Engineer: The target is the protein with UniProt accession Q2FT37, with this sequence: MGHHLKRVVSPKSWGIPRKTDKFVTKTSPGPHNKNALPIVVWARDQMGIVRNMKEAKHVLREREIIVNGRPVRHPDMGIGIFDIVSIPKSGKHYRILRDKKGRHVTIPIDEDAASSRLVKITNKTIVKGGRIQLNLRDGSNVLTDKQYKSGDSIVLSLKEGQKNEIIDHFPFQPGNMAMIIGGKHSGVVGRIIEHIPVPGSLPNRVILKDESSGESFETIDEYVVMVGRESPAIDRWGIEE

The starting design is an antibody Fv: VH: QVQLVQSGAEVKKPGASVKVSCKASGYTFTGYYMHWVRQAPGQGLEWVGWINPLSGGTFYAQKFQGRVTMTRDTSISTAYMELSRLRSDDTAVYYCAREYDFMHGYMDYWGRGTLVTVSS VL: QAVLTQPPSVSGAPGQRVTISCTGSSSNIGADFDVHWYQQLPGTAPKLLIYGNSNRPSGVPDRFSGSKSGTSASLAITGLQAEDEADYYCQSWDYSLSGYVFGGGTQLTVL

Predicted complex (target, then binder):
């Protein structure tokens, strides 16, 4: 009971039938927010690669599923947008994205694409020795000696020997490409037109141009994830629109 | 028991397309990945790609990228492989094969194959 | 060509032991990917013979065995019988090609 929630109250982003079971696995506290998808829901319900919780626990005990370069041990561990899920023994790799309805979708990717991950910087702190800790949207952190800003995206290596090295950077600035991950415009790819700081506790506003329709729209900075620079790079992440 | 029944032999001209079907029975179609593997006359086996019948996700060998499309119809438990812009060196027997265990990537049941002949 | 190298042919008399090698590289077998073996009788589709390096599916006689070491794998057949005359293929994953790879095949002749 403590690690479960009733199926009828599960997030719609999981894309599961709400009436078929009394309970589903509740996401444990972890890297993603309330929209995180439990790994067992992904494996059993979305991918069909395990039949039940007993089989899921066996697969996880054997360390056969890797998320962002680390074995998953618990069926309630959450995964979310831009996560890399790998099944190393069979060479299968996936990136988690969202569709226009805000549902998690799973994109098969090759080994090279699975060797890095995209992540948004939420804030930064100065730690021991004057080094900079970047705090990332998924709850993880990375140390750097270089200057990055809140709202930027970075690309982290997942390769052995290079784990968590920053190998690319997409600044949060006008002219660069972003994907919207929440609210009315979830799943939209747009070009930043303007960032409008808002005094006080209200969210800052961001104006973008929708690349597919040509229409401008507004969202809050929390929902904006940079996915490229001024030139199109959106194919790199498996983003279609 | 598990059966994979493939469509009949095809003769095509260079530049055409071919679509081969593979109908599954005796198991839950959406519970196992389906592979396509080809074998040119007198030659060895060459992997083409796979499809997850539940999600519809596909993954193709680099050699076939842009020329192959794998689809399925879950209502009739059938997988399809379409190969376009055919060349004479695409002449082969095309097998569908079920992947038993997504973790280990081996193919436990094979169809009988569909001969595709591309005449020059 | 085949990414995994097998001898083109081997032969043995009934009752003898034969081995079939499968040589890969650091991007496949050497990266600790499993090796699987298939038997293809003349005019038929391949049939799974060994999976996960050394496991036999139900119905495969225990005179078939597999092993893996370093960048290579081996299929051994003891007590050779006439019905063992077939082509044999090894299979693994190659992370540089991002694909499943087969050996070139070995034709076993029973004398």
């Amino acid at each position: 009971m403590g690690h479960h929630l009733k199926r009828v109250v599960s997030p719609k982003s999981w894309g599961i039938p709400r009436k078929t079971d009394k309970f589903v696995t509740k996401t444990s506290p972890g890297p993603h927010n309330k929209n995180a998808l439990p790994i067992v829901v992904w494996a059993r319900d979305q991918m069909g690669i395990v039949r039940n919780m007993k089989e899921a626990k066996h697969v996880l005990r054997e360390r056969e599923i890797i998320v962002n370069g680390r074995p998953v041990r618990h069926p309630d561990m959450g995964i979310g947008i831009f996560d890399i899920v790998s099944i190393p023994k069979s060479g299968k790799h996936y990136r988690i994205l969202r569709d226009k309805k805000g549902r998690h979708v799973t994109i098969p990717i090759d080994e090279d694409a699975a060797s890095s991950r995209l992540v948004k910087i939420t804030n930064k702190t100065i730690v021991k020795g004057g080094r900079i800790q970047l705090n990332l949207r998924d709850g993880s952190n990375v140390l750097t000696d270089k200057q990055y800003k809140s709202g930027d995206s970075i690309v982290l290596s997942l390769k052995e020997g290079q784990k968590n090295e920053i190998i690319d950077h997409f600044p949060f600035q006008p002219g660069n490409m972003a994907m919207i991950i929440g609210g009315k415009h979830s799943g939209v790819v747009g070009r930043i037109i303007e960032h409008i700081p808002v005094p006080g506790s209200l969210p800052n506003r961001v104006i973008l141009k929708d690349e597919s329709s040509g229409e401008s729209f507004e969202t809050i900075d929390e929902y904006v994830v940079m996915v490229g620079r001024e030139s199109p790079a959106i194919d790199r992440w498996g983003i279609e629109e | 028991q598990v059966q994979l029944v493939q469509s009949g032999a095809e003769v095509k001209k260079p530049g055409a397309s071919v679509k081969v079907s593979c109908k599954a029975s005796g198991y839950t179609f959406t519970g196992y990945y389906m592979h396509w593997v080809r074998q040119a006359p007198g030659q060895g086996l060459e992997w083409v790609g796979w499809i997850n019948p539940l999600s519809g996700g596909t993954f193709y060998a680099q050699k076939f990228q842009g020329r192959v499309t794998m689809t399925r119809d879950t209502s009739i438990s059938t997988a399809y492989m379409e190969l376009s812009r055919l060349r004479s060196d695409d002449t082969a027997v095309y097998y569908c094969a079920r992947e038993y265990d997504f973790m280990h990537g081996y193919m436990d049941y094979w169809g009988r194959g569909t001969l595709v002949t591309v005449s020059s | 060509q085949a990414v995994l190298t097998q001898p083109p042919s081997v032969s043995g008399a009934p009752g003898q032991r034969v081995t079939i090698s499968c040589t890969g590289s650091s991007s496949n077998i050497g990266a600790d990917f499993d090796v699987h073996w298939y038997q293809q009788l003349p005019g038929t589709a391949p049939k799974l013979l060994i999976y996960g390096n050394s496991n036999r599916p139900s119905g495969v006689p225990d005179r078939f065995s597999g092993s893996k070491s370093g960048t290579s794998a081996s299929l051994a057949i003891t007590g050779l019988q006439a019905e063992d005359e077939a082509d044999y293929y090894c299979q693994s994953w190659d992370y540089s090609l991002s694909g499943y790879v087969f050996g070139g095949g070995t034709q076993l002749t029973v004398l």

How does it sit on the target?

Analyst: All structures and binding changes here are computed predictions, unconfirmed by measurement. HC and LC mark the antibody's heavy and light chains, numbered sequentially along each; residues without either label are the target's.

In CDR-H3, HC Phe102 and HC Met103 cover a mostly hydrophobic patch including Ile49, Val59 and Ile87, while HC Glu99 forms a salt bridge with Lys92. CDR-H2 reaches Met47, Tyr94 and Pro108, and the light chain meets Lys89 through Lys92, plus Glu111.

Engineer: Give a verdict on HC histidine 104 to serine: tighter, looser or the same?

Analyst: Much looser, by prediction. This CDR-H3 histidine only grazes Glu64, Lys89 and Ser90, yet with serine the antibody has no reliable pose. Such light contacts don't explain so large a loss.

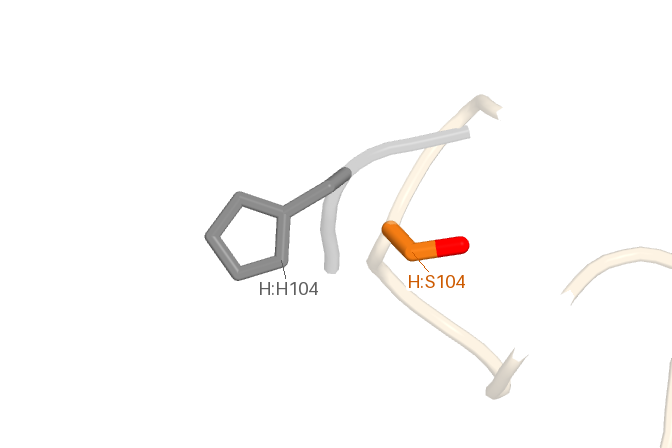
HC histidine 104 to serine, with the old binder overlaid on the new pose, the old side chain gray and the new orange; target residues, blue in close-ups, are too distant to appear. Throughout, dashed lines are the polar contacts of just the one model drawn; the text goes by what most predictions agree on, which may be fewer bonds.

Engineer: Should LC tryptophan 93 to asparagine go into affinity maturation?

Analyst: No; it is predicted to undermine binding badly. The CDR-L3 tryptophan rests against Gly91, and the asparagine version cannot be placed with confidence. Glycine leaves backbone exposed for a flat ring to cover, which a small amide probably cannot do.

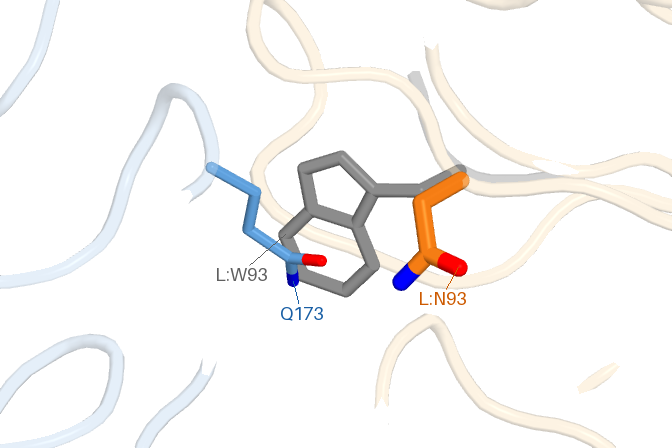
LC tryptophan 93 to asparagine, with the old binder overlaid on the new pose and Gln173 drawn.

Engineer: Should HC histidine 104 to arginine be avoided?

Analyst: No, it greatly boosts predicted binding, and this becomes the working design. Arginine only brushes Lys89 and Ser90, much as histidine does, while HC Phe102 gains packing against Tyr94. A long, positive side chain may suit the nearby Glu64, though this model shows no contact between them.

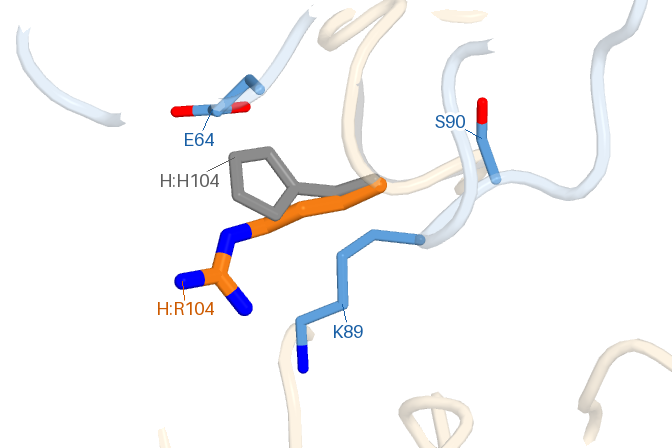
HC histidine 104 to arginine, with Glu64, Lys89 and Ser90.

Engineer: Predict what HC methionine 103 to histidine does to target engagement.

Analyst: Engagement is expected to be far weaker. Methionine lies against Val59, Glu64 and Ile87, and its backbone hydrogen-bonds to that of Ser90. Histidine gives no dependable pose, perhaps because its polar ring suits this greasy patch poorly.

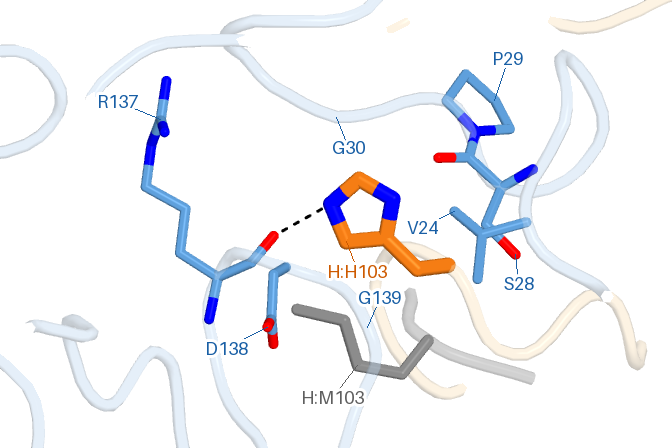
HC methionine 103 to histidine, with the old binder overlaid on the new pose, near Val24, Pro29 and Arg137.

Engineer: Is the version with HC methionine 103 to tryptophan a better binder than the working design?

Analyst: Yes, it is predicted to be far better, and the mutation is carried forward. Tryptophan keeps methionine's contacts and adds Ile49 and Ile65. Elsewhere, the backbone of HC Gly31 gains a hydrogen bond to Arg51. The large indole probably fills the hydrophobic patch more fully than methionine or histidine can.

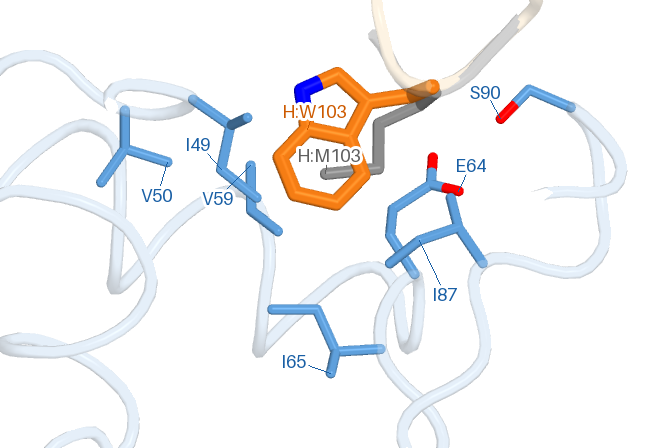
HC methionine 103 to tryptophan, with Ile49, Val59, Glu64, Ile65 and Ile87.

Engineer: Tighter, looser or the same for LC tryptophan 93 to histidine?

Analyst: Far looser, as modelled. In the working design, tryptophan both covers Gly91 and hydrogen-bonds to Glu111. With histidine, the antibody's placement is uncertain. Histidine can donate a hydrogen bond, but may be too short to serve both residues.

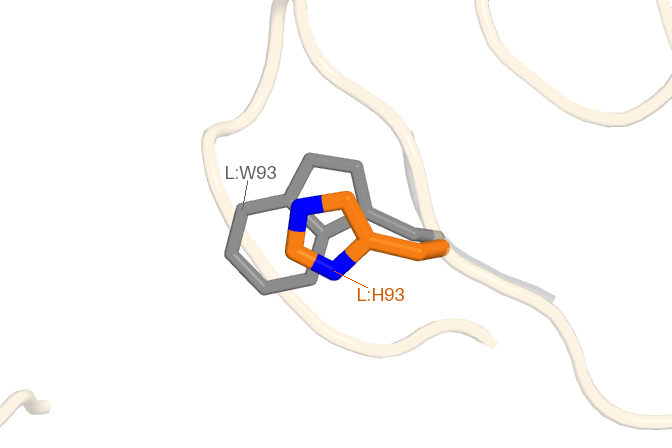
LC tryptophan 93 to histidine, with the old binder overlaid on the new pose and no target residue close enough to draw.

Engineer: Does LC tryptophan 93 to phenylalanine belong in a maturation round?

Analyst: No; computed binding falls sharply. The Gly91 and Glu111 contacts give way to an unreliable pose. Phenylalanine offers a flat ring but no donor for Glu111, suggesting that aromatic character alone is not enough.

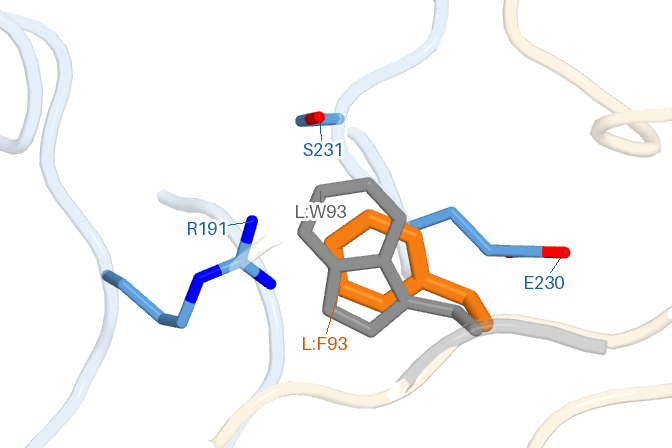
LC tryptophan 93 to phenylalanine, with the old binder overlaid on the new pose, near Arg191, Glu230 and Ser231.

Engineer: Is HC phenylalanine 59 to leucine one to avoid?

Analyst: Yes, predicted binding drops steeply. This CDR-H2 ring lies across Pro108, Ile109 and Asp110. Leucine loses Pro108 and scarcely reaches the other two, and the bond from HC Gly31 to Arg51 also goes. Aromatic rings stack well on proline, which a shorter, branched side chain probably cannot match.

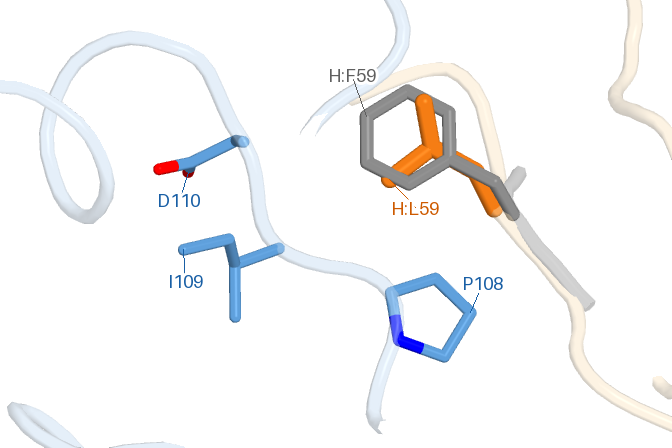
HC phenylalanine 59 to leucine, with Pro108, Ile109 and Asp110.

Engineer: What happens to engagement with LC tryptophan 93 to tyrosine?

Analyst: It is predicted to strengthen, so tyrosine joins the working design. It retains the Gly91 packing and the Glu111 hydrogen bond, and adds packing on Glu111 and a hydrogen bond to the Gly91 backbone. A ring with a far-reaching donor seems to be what matters: tryptophan and tyrosine have that combination, while asparagine, histidine and phenylalanine do not.

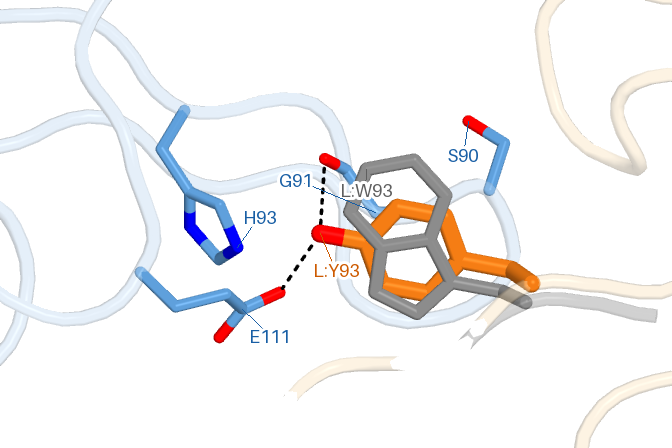
LC tryptophan 93 to tyrosine, with Ser90, Gly91, His93 and Glu111.

Engineer: Does LC serine 98 to tryptophan make a better binder than the working design?

Analyst: No, a much poorer one by prediction. This CDR-L3 serine tucks against Asp110 and Glu111 and hydrogen-bonds to the Glu111 backbone. Tryptophan yields no trustworthy pose, plausibly because there is no room for its bulk.

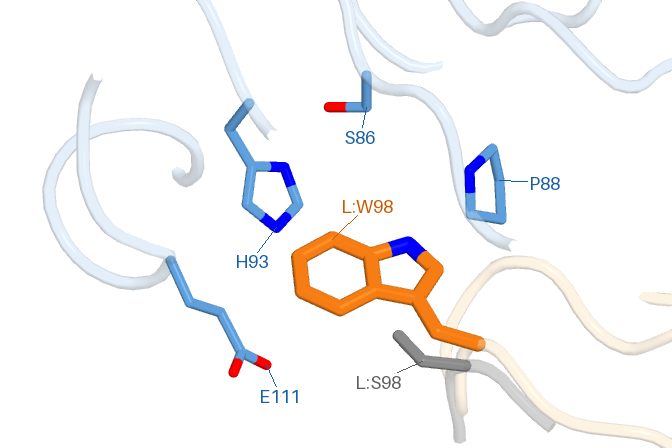
LC serine 98 to tryptophan, with the old binder overlaid on the new pose, near Ser86, Pro88, His93 and Glu111.

Engineer: What is the verdict on HC serine 55 to threonine?

Analyst: About the same predicted binding, so this step leaves the working design unchanged. The CDR-H2 serine skims Gln46, whereas threonine packs against Met47. HC Tyr32 also gains contact with His4, and HC Tyr100 with Met1. Those lie at the target's possibly flexible N-terminus, which may be why they bring no clear benefit.

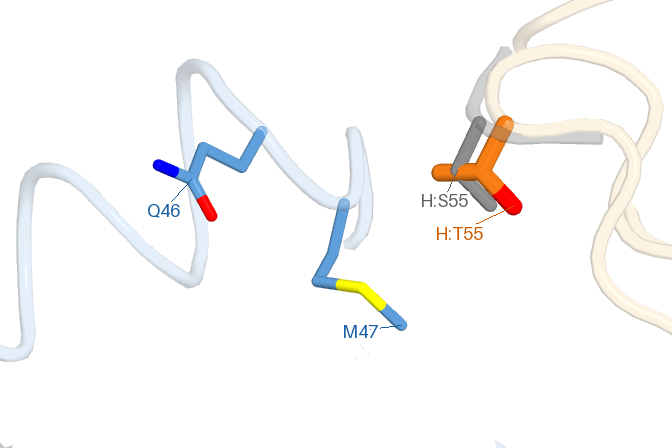
HC serine 55 to threonine, with Gln46 and Met47.

Engineer: Should LC tyrosine 95 to tryptophan go into affinity maturation?

Analyst: No; it is expected to weaken binding severely. The CDR-L3 tyrosine leans on Glu111, and with tryptophan the complex is no longer modelled reliably. The wider ring may fit poorly, but that contact alone doesn't account for the size of the drop.

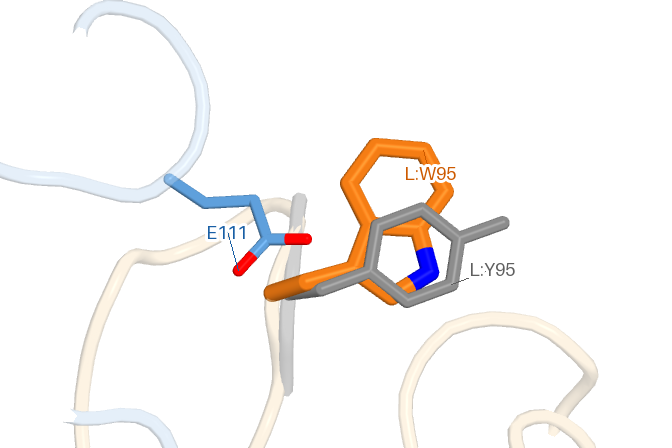
LC tyrosine 95 to tryptophan, with Glu111.

Engineer: Should HC tryptophan 50 to methionine be avoided?

Analyst: Yes, modelled binding drops a long way. This CDR-H2 tryptophan spans Lys92, Tyr94 and Pro108, and methionine leaves the pose in doubt. A thin, flexible chain probably cannot replace a broad ring that bridges separate stretches of the target.

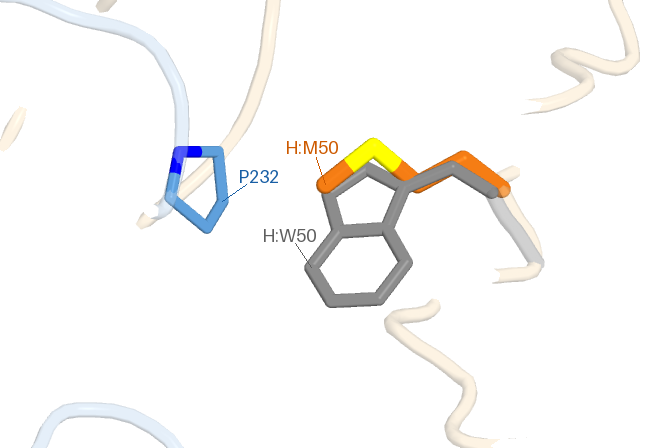
HC tryptophan 50 to methionine, with the old binder overlaid on the new pose and Pro232 drawn.

Engineer: Predict the consequence of HC glutamate 99 to glutamine for engagement.

Analyst: Much weaker engagement is predicted. Glutamate makes the salt bridge with Lys92, and glutamine gives no convincing pose. The two are nearly the same shape, so the missing negative charge is the likely cause.

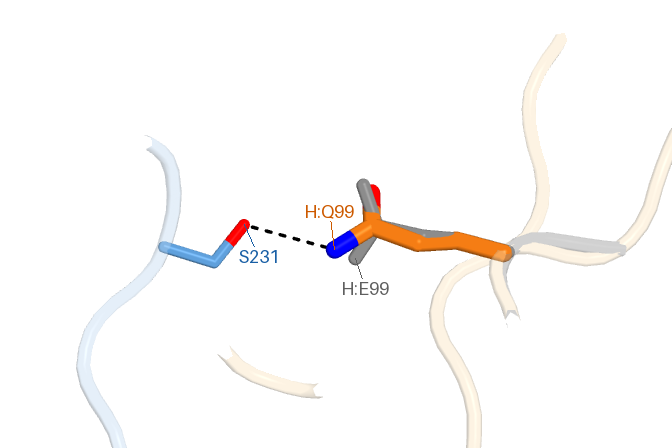
HC glutamate 99 to glutamine, with the old binder overlaid on the new pose and Ser231 drawn.

Engineer: Which design ranks best overall?

Analyst: The one combining HC histidine 104 to arginine, HC methionine 103 to tryptophan and LC tryptophan 93 to tyrosine. It is predicted to bind far better than the start, with a confidently modelled interface. Its sequence is: VH: QVQLVQSGAEVKKPGASVKVSCKASGYTFTGYYMHWVRQAPGQGLEWVGWINPLSGGTFYAQKFQGRVTMTRDTSISTAYMELSRLRSDDTAVYYCAREYDFWRGYMDYWGRGTLVTVSS VL: QAVLTQPPSVSGAPGQRVTISCTGSSSNIGADFDVHWYQQLPGTAPKLLIYGNSNRPSGVPDRFSGSKSGTSASLAITGLQAEDEADYYCQSYDYSLSGYVFGGGTQLTVL

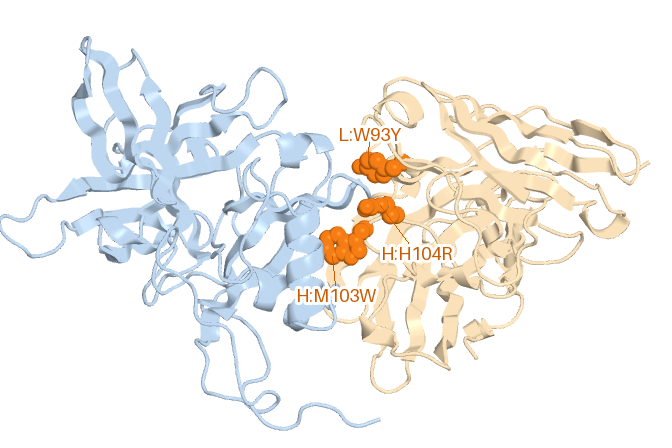
The whole final complex, with the target pale blue, the binder pale orange and side chains that differ from the start as orange spheres.

Engineer: What does this target want from a binder?

Analyst: The predictions favor large aromatics on the patch around Ile49 and Ile87, with tryptophan at HC 103 beside HC Phe102. They favor a negative charge at HC 99 for Lys92, and arginine at HC 104, which in the final model forms a salt bridge with Glu64 and packs against Lys89. Around Pro108, they prefer the rings of HC Trp50 and HC Phe59.

On the light chain, they favor tyrosine at LC 93, hydrogen-bonding to both Gly91 and Glu111, along with LC Tyr95 and the small LC Ser98 against Glu111. At the edge of the site, HC 55 accepts serine or threonine.

They argue against neutralizing HC 99, trading the CDR-H2 rings for aliphatic chains, and placing histidine at HC 103 or serine at HC 104. They also disfavor short or donor-free side chains at LC 93, and tryptophan at LC 95 or LC 98. Added bulk appears to pay where there is hydrophobic surface left to cover.